The target was a Lentzea lipoprotein with a Yx(FWY)xxD motif. Its site combined a short helix, neighbouring loops rich in acidic residues, and a hydrophobic stretch near the N terminus.

Target sequence: MSKGHVVALALLLLTGACSAGGDSQSPESASEQASETPVGPTVGPTSSRVLPGDITTLQVVQGASIGDLVADREAYTLYRYEKDATSPPRSSCNDPECTLVWPPLLAPVGQFDLKGVDKALVGTMKRDDGTTQVTLAGRPLYRYVDDEQAGDAKGNGLDGQWFAVAPSGEKARG

Starting minibinder, 73 residues in three helices: GMTPEEIEREILRQFEDIVRRASPDNMPSILREHEELNMIARAHGVHETKGYKKLSRELFRVYQRYLEKKRRQ

This is the structural model for those sequences.
């Protein structure tokens, strides 16, 4: 396709041997080379160390006129999309234009830090690209690209389809 | 190999290049490049960084101009 794409991938490939998930590439030799430090995913149930970026935070923040909202670790507002399915959860925001504007909130290892959000309401679903998206009360969650700082809720009500979410998972209101 | 910080820096550098080249006239090609980079950024957690979010907003503003140009045609 585009040679620019190949160049970009080549740059990452130059580091891919050492950066592809930490050079761990299935240490196909993980079972054979003894582990100097078998901290990696080498043995049985010993799971990889969960890095701080692997934990997904949901927290409740006050959204001024629209009430309490669910936000991410840095207090950016999270949104639901009314065209999404809920039983079971399924995202309808999958093309590049949609995901640029409404980045899905991902949970790469499915571990959460919840502050004021009932864990019984929190779940995940698989996206078409294989990544794992967070749900609240069965509704996939997203950020809005044009929220510039914590506390912004510029996506609320957009196109009549995108709404900030209350801790219950319902649409926030004023 | 590369440290997480070096990986982040390289991903951000590539994204900066995408934004620099973006215009209303090449947006479909730019969106494909962005999606490929975005997949790599997500695998490394870089999509959550402040720098990545800022670049996403810059790209969004070019995308808005592309939409407006299409609407006028």
């Amino acid at each position: 396709m585009s040679k620019g794409h190949v160049v970009a991938l080549a740059l990452l490939l130059l580091t891919g041997a050492c950066s592809a998930g930490g050079d761990s590439q299935s240490p196909e030799s993980a079972s054979e080379q003894a582990s100097e430090t078998p901290v990696g995913p080498t043995v049985g149930p010993t799971s990889s160390r969960v890095l701080p970026g692997d934990i997904t935070t949901l927290q409740v923040v006050q959204g001024a006129s629209i009430g309490d909202l669910v936000a991410d670790r840095e207090a950016y507002t999270l949104y639901r999309y009314e065209k999404d399915a809920t039983s079971p959860p399924r995202s309808s925001c999958n093309d590049p234009e949609c995901t640029l504007v409404w980045p899905p909130l991902l949970a790469p290892v499915g571990q959460f830090d919840l502050k004021g959000v009932d864990k019984a309401l929190v779940g995940t679903m698989k996206r078409d690209d294989g990544t794992t998206q967070v749900t609240l009360a069965g509704r996939p969650l997203y950020r809005y690209v044009d929220d510039e700082q914590a506390g912004d809720a510029k996506g609320n009500g957009l196109d009549g389809q995108w709404f900030a979410v209350a801790p219950s998972g319902e649409k926030a209101r004023g | 190999g590369m440290t997480p910080e070096e990986i982040e820096r390289e991903i951000l550098r590539q994204f900066e290049d995408i934004v620099r080249r973006a215009s209303p006239d090449n947006m479909p090609s730019i969106l494909r490049e962005h999606e490929e980079l975005n997949m790599i950024a997500r695998a490394h957690g870089v999509h959550e960084t402040k720098g990545y979010k800022k670049l996403s907003r810059e790209l969004f503003r070019v995308y808005q101009r592309y939409l407006e140009k299409k609407r006028r045609q």

All structures and binding outcomes described here were computed, and none came from an experiment.

At the start, binder L31, E35, L59, F60 and Y63 covered the target's short helix at P96, E97, L100 and V101. Binder R42, K53 and R61 formed salt bridges with the acidic loops, and binder R57 lay along them. Each candidate was made from the working design, the best sequence up to that point, and compared with it.

## Candidate 1: L59W

L59W brought a large predicted loss. The leucine, in helix 3, had rested against target L100, whereas the tryptophan variant could not be placed reliably on the target. The indole ring was probably too bulky for a spot where two leucines met.

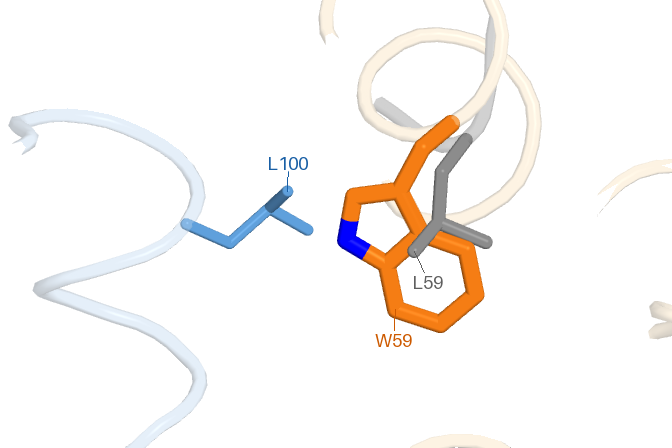
L59W laid onto the earlier pose, with the old side chain in gray, the new one in orange and target L100 in blue. Dashes in these pictures mark polar contacts in a single prediction; the text counts only contacts that most of the models share.

## Candidate 2: L31F/E48D/S56D/F60L

With L31F/E48D/S56D/F60L, the design was expected to be a far weaker binder, and no dependable binding mode emerged. Binder L31 had touched target E97, while binder F60 had spanned target V101, V145 and D146. Resizing either could have spoiled the fit, as could a charge at position 56, beside hydrophobic target L100 and V145. No one swap could be blamed.

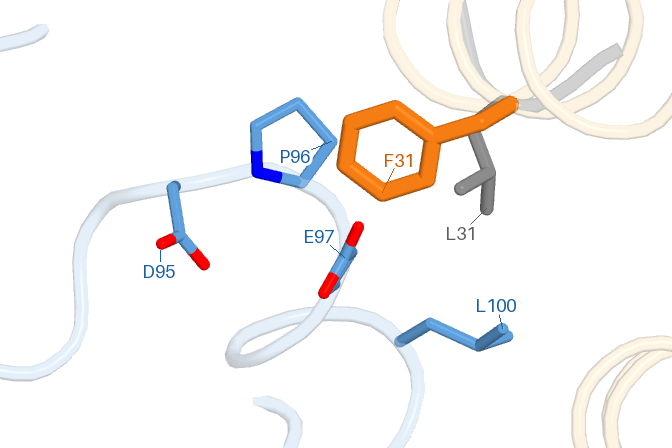
L31F overlaid on the earlier pose, near target D95, P96, E97 and L100.

## Candidate 3: R32F/E36A

R32F/E36A gave a predicted gain and became the working design. Neither original residue, both in helix 2, had held a lasting contact with the target. Afterwards the binder shifted and its A36 grazed target V7, while F32 remained unengaged. Removing charge near the target's hydrophobic stretch may have helped, but so faint a contact explained little.

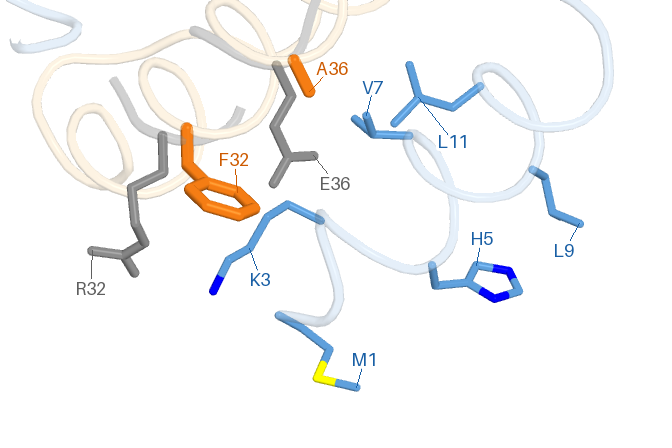
R32F/E36A with the target's N-terminal residues, including V7, L9 and L11.

## Candidate 4: G1M/A36E/I40E/E48K

A large predicted loss followed G1M/A36E/I40E/E48K, leaving the binder's placement uncertain. Binder A36 and I40 had faced target V7 and L14, poor partners for glutamate. Binder E48 had formed a salt bridge with target R143, which lysine could not keep. Any of these mismatches might have contributed.

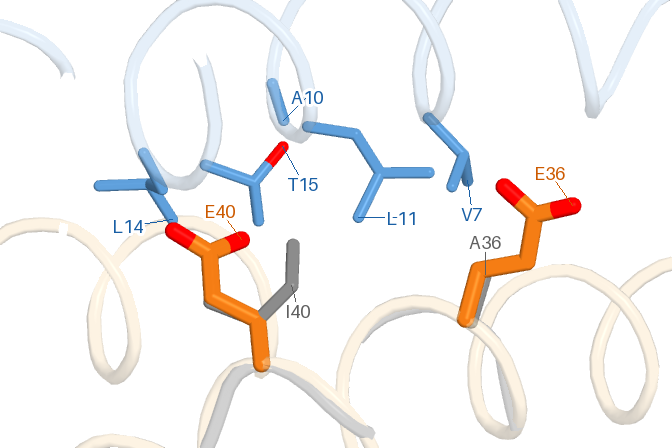
A36E/I40E on the earlier pose, beside target V7, A10, L11 and L14.

## Candidate 5: L31I/E33D

L31I/E33D was expected to make a much weaker binder. Binder L31 had lain against target E97, E33 had no regular partner, and the variant yielded no credible complex. Although both swaps looked conservative, isoleucine branches close to the backbone and aspartate favours helices less than glutamate does, so helix 2 may have suffered in shape or stability.

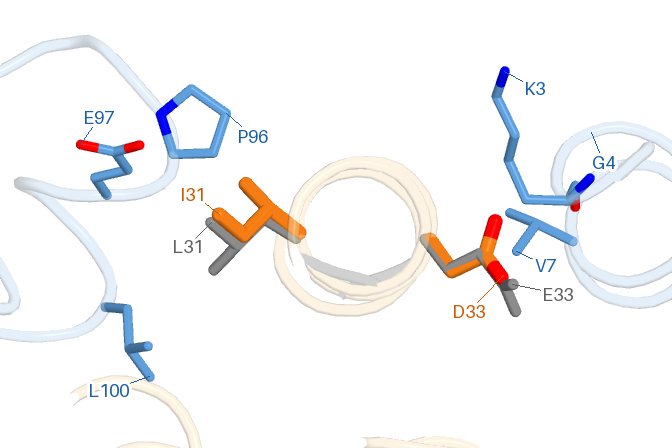
L31I/E33D on the earlier pose, with target K3, V7, P96 and E97.

## Candidate 6: I7V/L31G

For I7V/L31G, the predicted loss was large, and the model found no convincing placement. Binder I7 had been outside the interface. Glycine at position 31 removed the side chain that met target E97 and probably loosened the helix. That made it the likelier cause, although it was not tested alone.

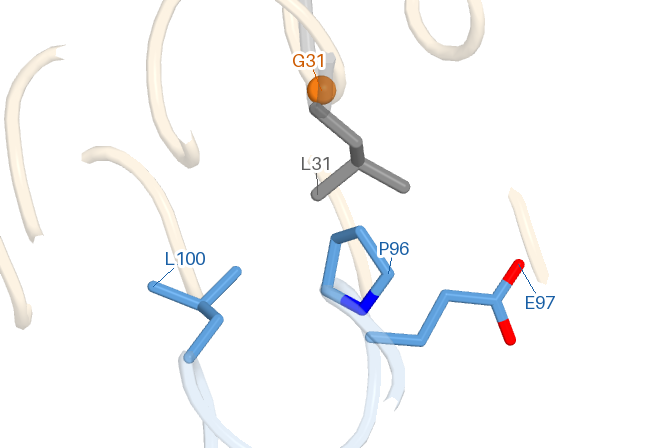
L31G on the earlier pose, facing target P96, E97 and L100.

## Candidate 7: I11L/I40V

The I11L/I40V candidate was expected to be a weaker binder. Binder position 11 stayed off the target, and V40 still reached target L14, as isoleucine had. With one carbon fewer, valine may have covered that leucine less fully, but a change in the binder's own packing at position 11 was also possible.

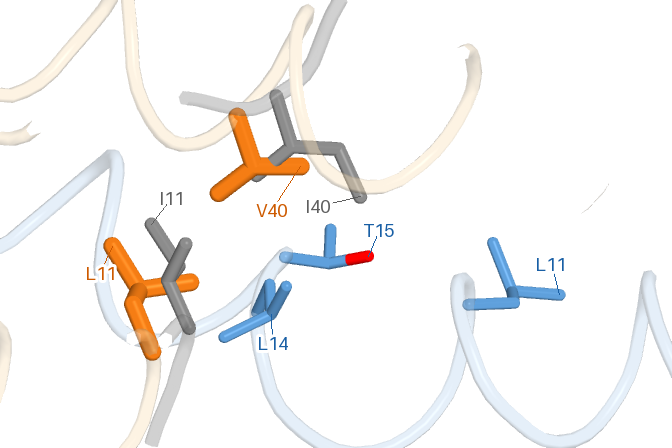
I11L/I40V with target L11, L14 and T15.

## Candidate 8: E33K

On its own, E33K produced a large predicted loss, with no well-defined complex. The glutamate had made no persistent contact with the target, so direct contacts did not explain the result. Reversing the charge may have upset electrostatics within the binder or repelled target K3.

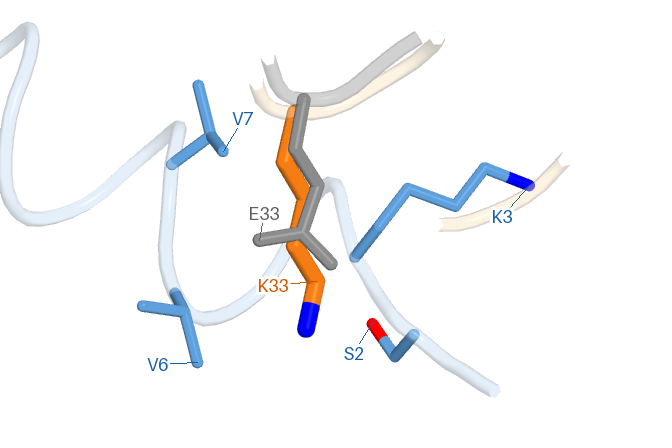
E33K on the earlier pose, near target S2, K3, V6 and V7.

## Candidate 9: R57Y

A far weaker binder was expected from R57Y. The arginine, in helix 3, had stretched along target V145, D146 and E148, and with tyrosine the binder had no trustworthy position. A flexible, positive side chain presumably suited this acidic loop better than a rigid, neutral ring.

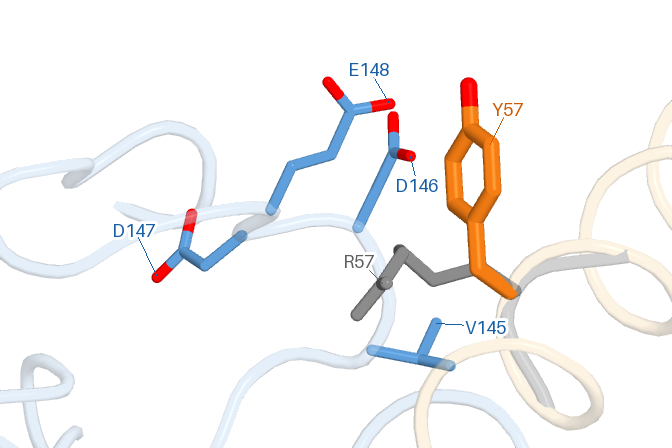
R57Y on the earlier pose, against target V145, D146, D147 and E148.

## Candidate 10: I40L

I40L left predicted binding essentially unchanged and was not kept. The binder moved, and position 40 exchanged target L14 for target L11 as its partner. One leucine of the hydrophobic stretch apparently served about as well as another.

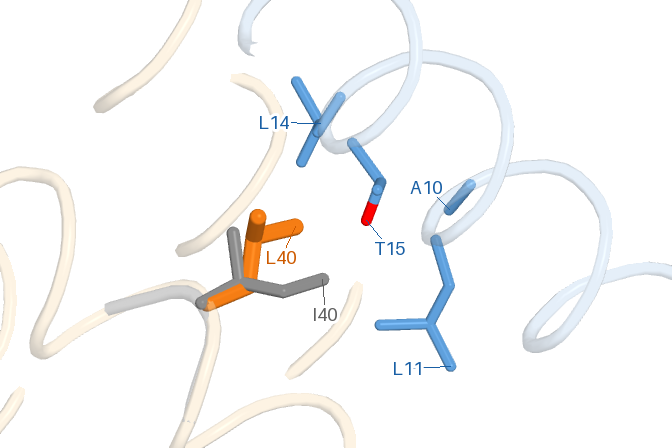
I40L beside target A10, L11, L14 and T15.

## Candidate 11: H34F

With H34F, the design was expected to be a stronger binder, and the swap joined the working design. Both rings sat against target L100, but phenylalanine, larger and less polar, probably matched the leucine better. The predicted gain came even though binder E35 lost a hydrogen bond to target T99 and binder Y63 lost touch with target L100.

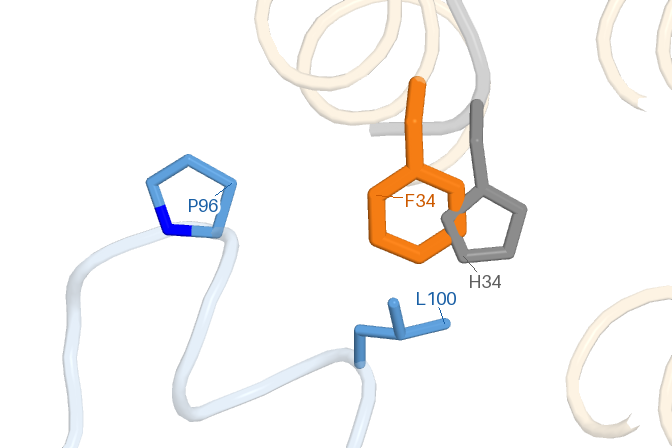
H34F next to target P96 and L100.

## Candidate 12: P4T/Q14F/I40L/R42I

P4T/Q14F/I40L/R42I yielded a predicted gain, and all four swaps were carried forward. As the binder repositioned, its residue 14 moved from target A10 to V6 and L9, and its residue 40 from target L13, its partner by then, to L14. Binder I42 kept the contact with target L106 but gave up arginine's salt bridge to target D129, which binder M39 now touched. Position 4 stayed clear of the target. Better hydrophobic matching was a plausible reason, though no single swap could take the credit.

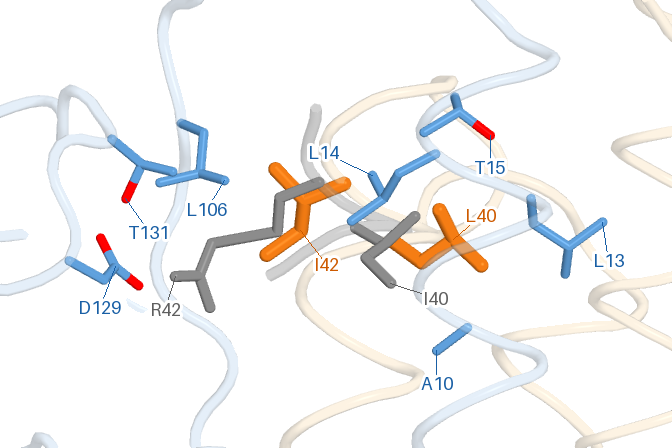
I40L/R42I with target L13, L14, L106, D129 and T131.

## Candidate 13: G1S/F32I/F34S/Y63V

The predicted loss from G1S/F32I/F34S/Y63V was large. Serine at binder position 34 no longer reached target L100. In the shifted complex, binder V63 met that leucine instead of target E97 and V101, which the tyrosine had covered. Positions 1 and 32 remained unengaged, so the removal of two interface rings was the likeliest explanation.

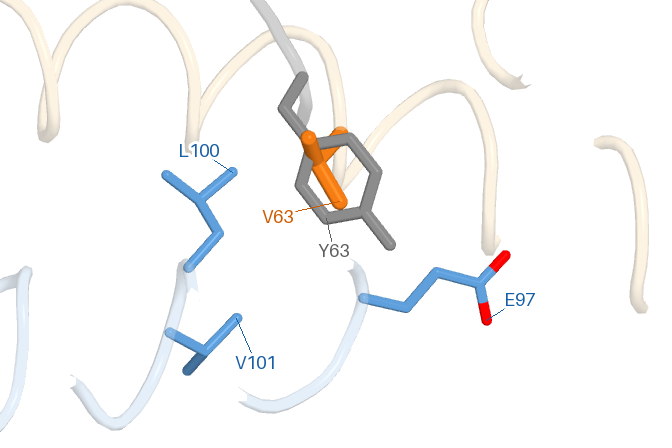
Y63V with target E97, L100 and V101.

## Candidate 14: G1R/S29E

G1R/S29E made no appreciable difference to predicted binding, and the working design stood. Although the binder shifted, neither position engaged the target steadily before or after. The new charges probably stayed in solvent.

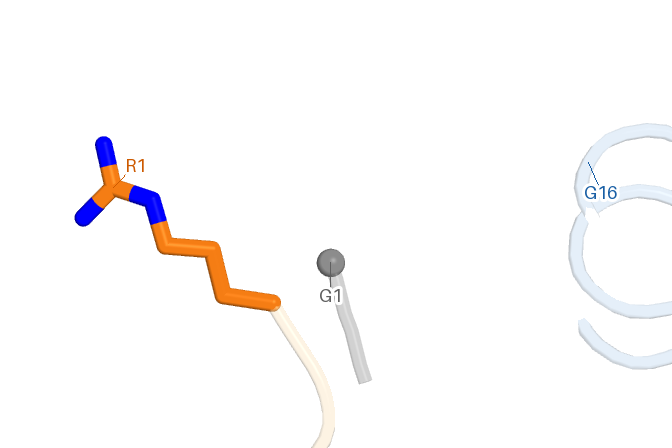
G1R shown with target G16.

## Candidate 15: G1M/F14R/S29E/S56G

Predicted binding stayed about level with G1M/F14R/S29E/S56G, which was set aside. Arginine at binder position 14 lost the contacts with target V6 and L9, while G56, like the serine, only brushed target L100 and V145. Elsewhere, binder M2 reached target L14 and binder Y63 regained target L100, which may have offset any cost.

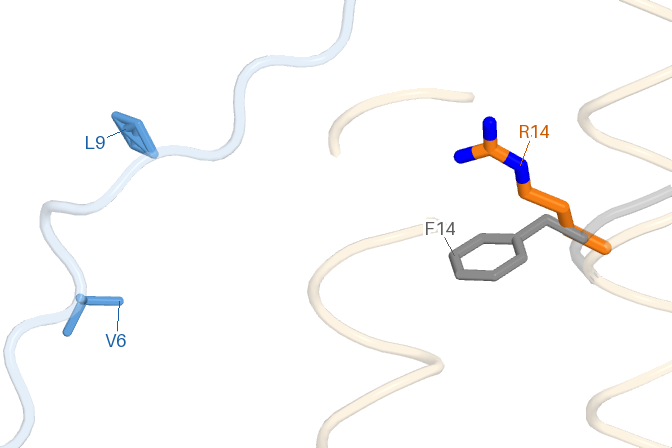
F14R near target V6 and L9.

## Candidate 16: M2N/L59I

M2N/L59I was expected to give a weaker binder. The complex shifted, binder N2 came just within reach of target C18, and binder Y63 picked up target L100. Position 59 still touched that same leucine, so the contacts offered no clear cause. Isoleucine's different branching may have fitted helix 3 less well.

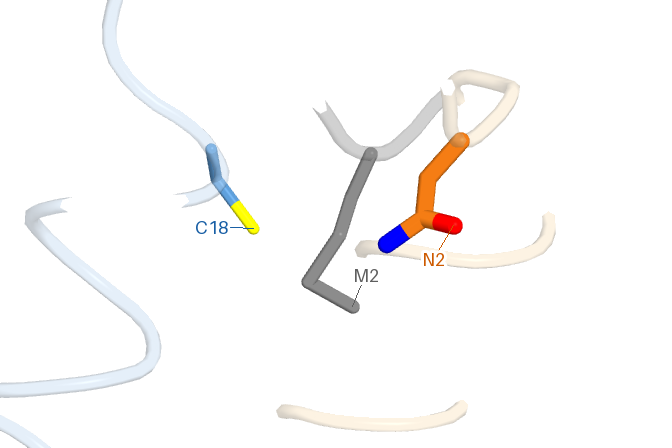
M2N near target C18, with the old binder laid onto the new pose.

## Candidate 17: E33Q/M39L

Neither a clear gain nor a clear loss was predicted for E33Q/M39L, and it was not adopted. Binder L39 leaned on target D129 as methionine had, and position 33 lost only a glancing contact with target V6. A negative charge at position 33 thus seemed dispensable here, suggesting that the trouble with E33K lay in adding lysine.

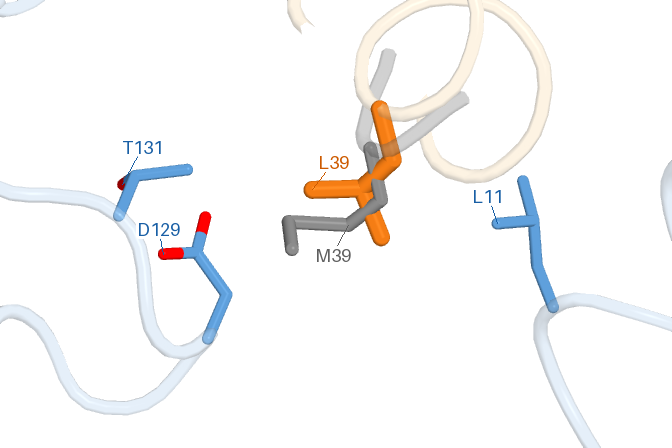
M39L among target L11, D129 and T131.

## Candidate 18: F14R

F14R alone left predicted binding much as it was, and the working design was retained. The ring's contacts with target V6 and L9 gave way to a light touch on target L13. Those contacts apparently contributed little, a reminder that a residue can sit in an interface without carrying it.

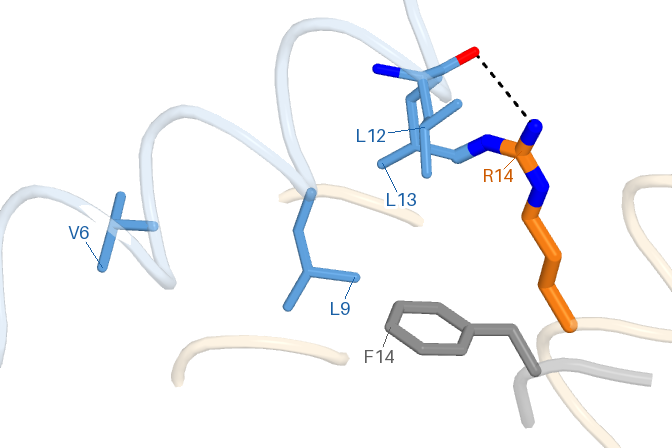
F14R with target V6, L9, L12 and L13.

## The best design and the target's preferences

Candidate 12 was the best overall and was expected to be a far stronger binder than the start, from which it differed by P4T/Q14F/R32F/H34F/E36A/I40L/R42I. Its interface was modelled with confidence.

Final sequence: GMTTEEIEREILRFFEDIVRRASPDNMPSILFEFEALNMLAIAHGVHETKGYKKLSRELFRVYQRYLEKKRRQ

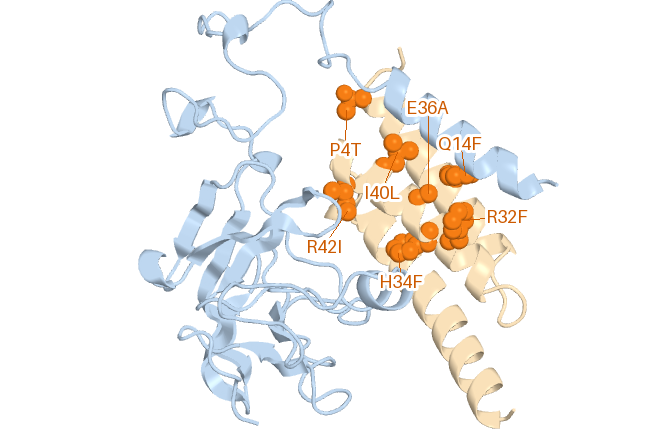
The whole final complex, with the target in pale blue, the binder in pale orange and the side chains that differ from the start as orange spheres.

The predictions favoured hydrophobic cover for the target's short helix, from P96 to V101, supplied by leucines at binder positions 31 and 59 and aromatic rings at 34, 60 and 63. Single swaps supported phenylalanine over histidine at 34 and leucine over tryptophan at 59, while the evidence for 31, 60 and 63 came from combined swaps.

The acidic loops were met by long, positive side chains. Binder R57 lay along target V145, D146 and E148. Binder K53 paired with target E74, and binder R61 with target D146 and E148, though neither binder residue was varied. Toward the target's N-terminal stretch and L106, the favoured designs were nonpolar, with alanine at binder position 36, leucine or isoleucine at 40, and isoleucine at 42. Binder positions 1, 14, 29 and 39 tolerated change.

The clearest things to avoid, by these predictions, were tryptophan at binder position 59, tyrosine at 57 and lysine at 33. Combinations that replaced L31, stripped rings from 34, 60 or 63, or set acidic side chains against hydrophobic target surface were also disfavoured.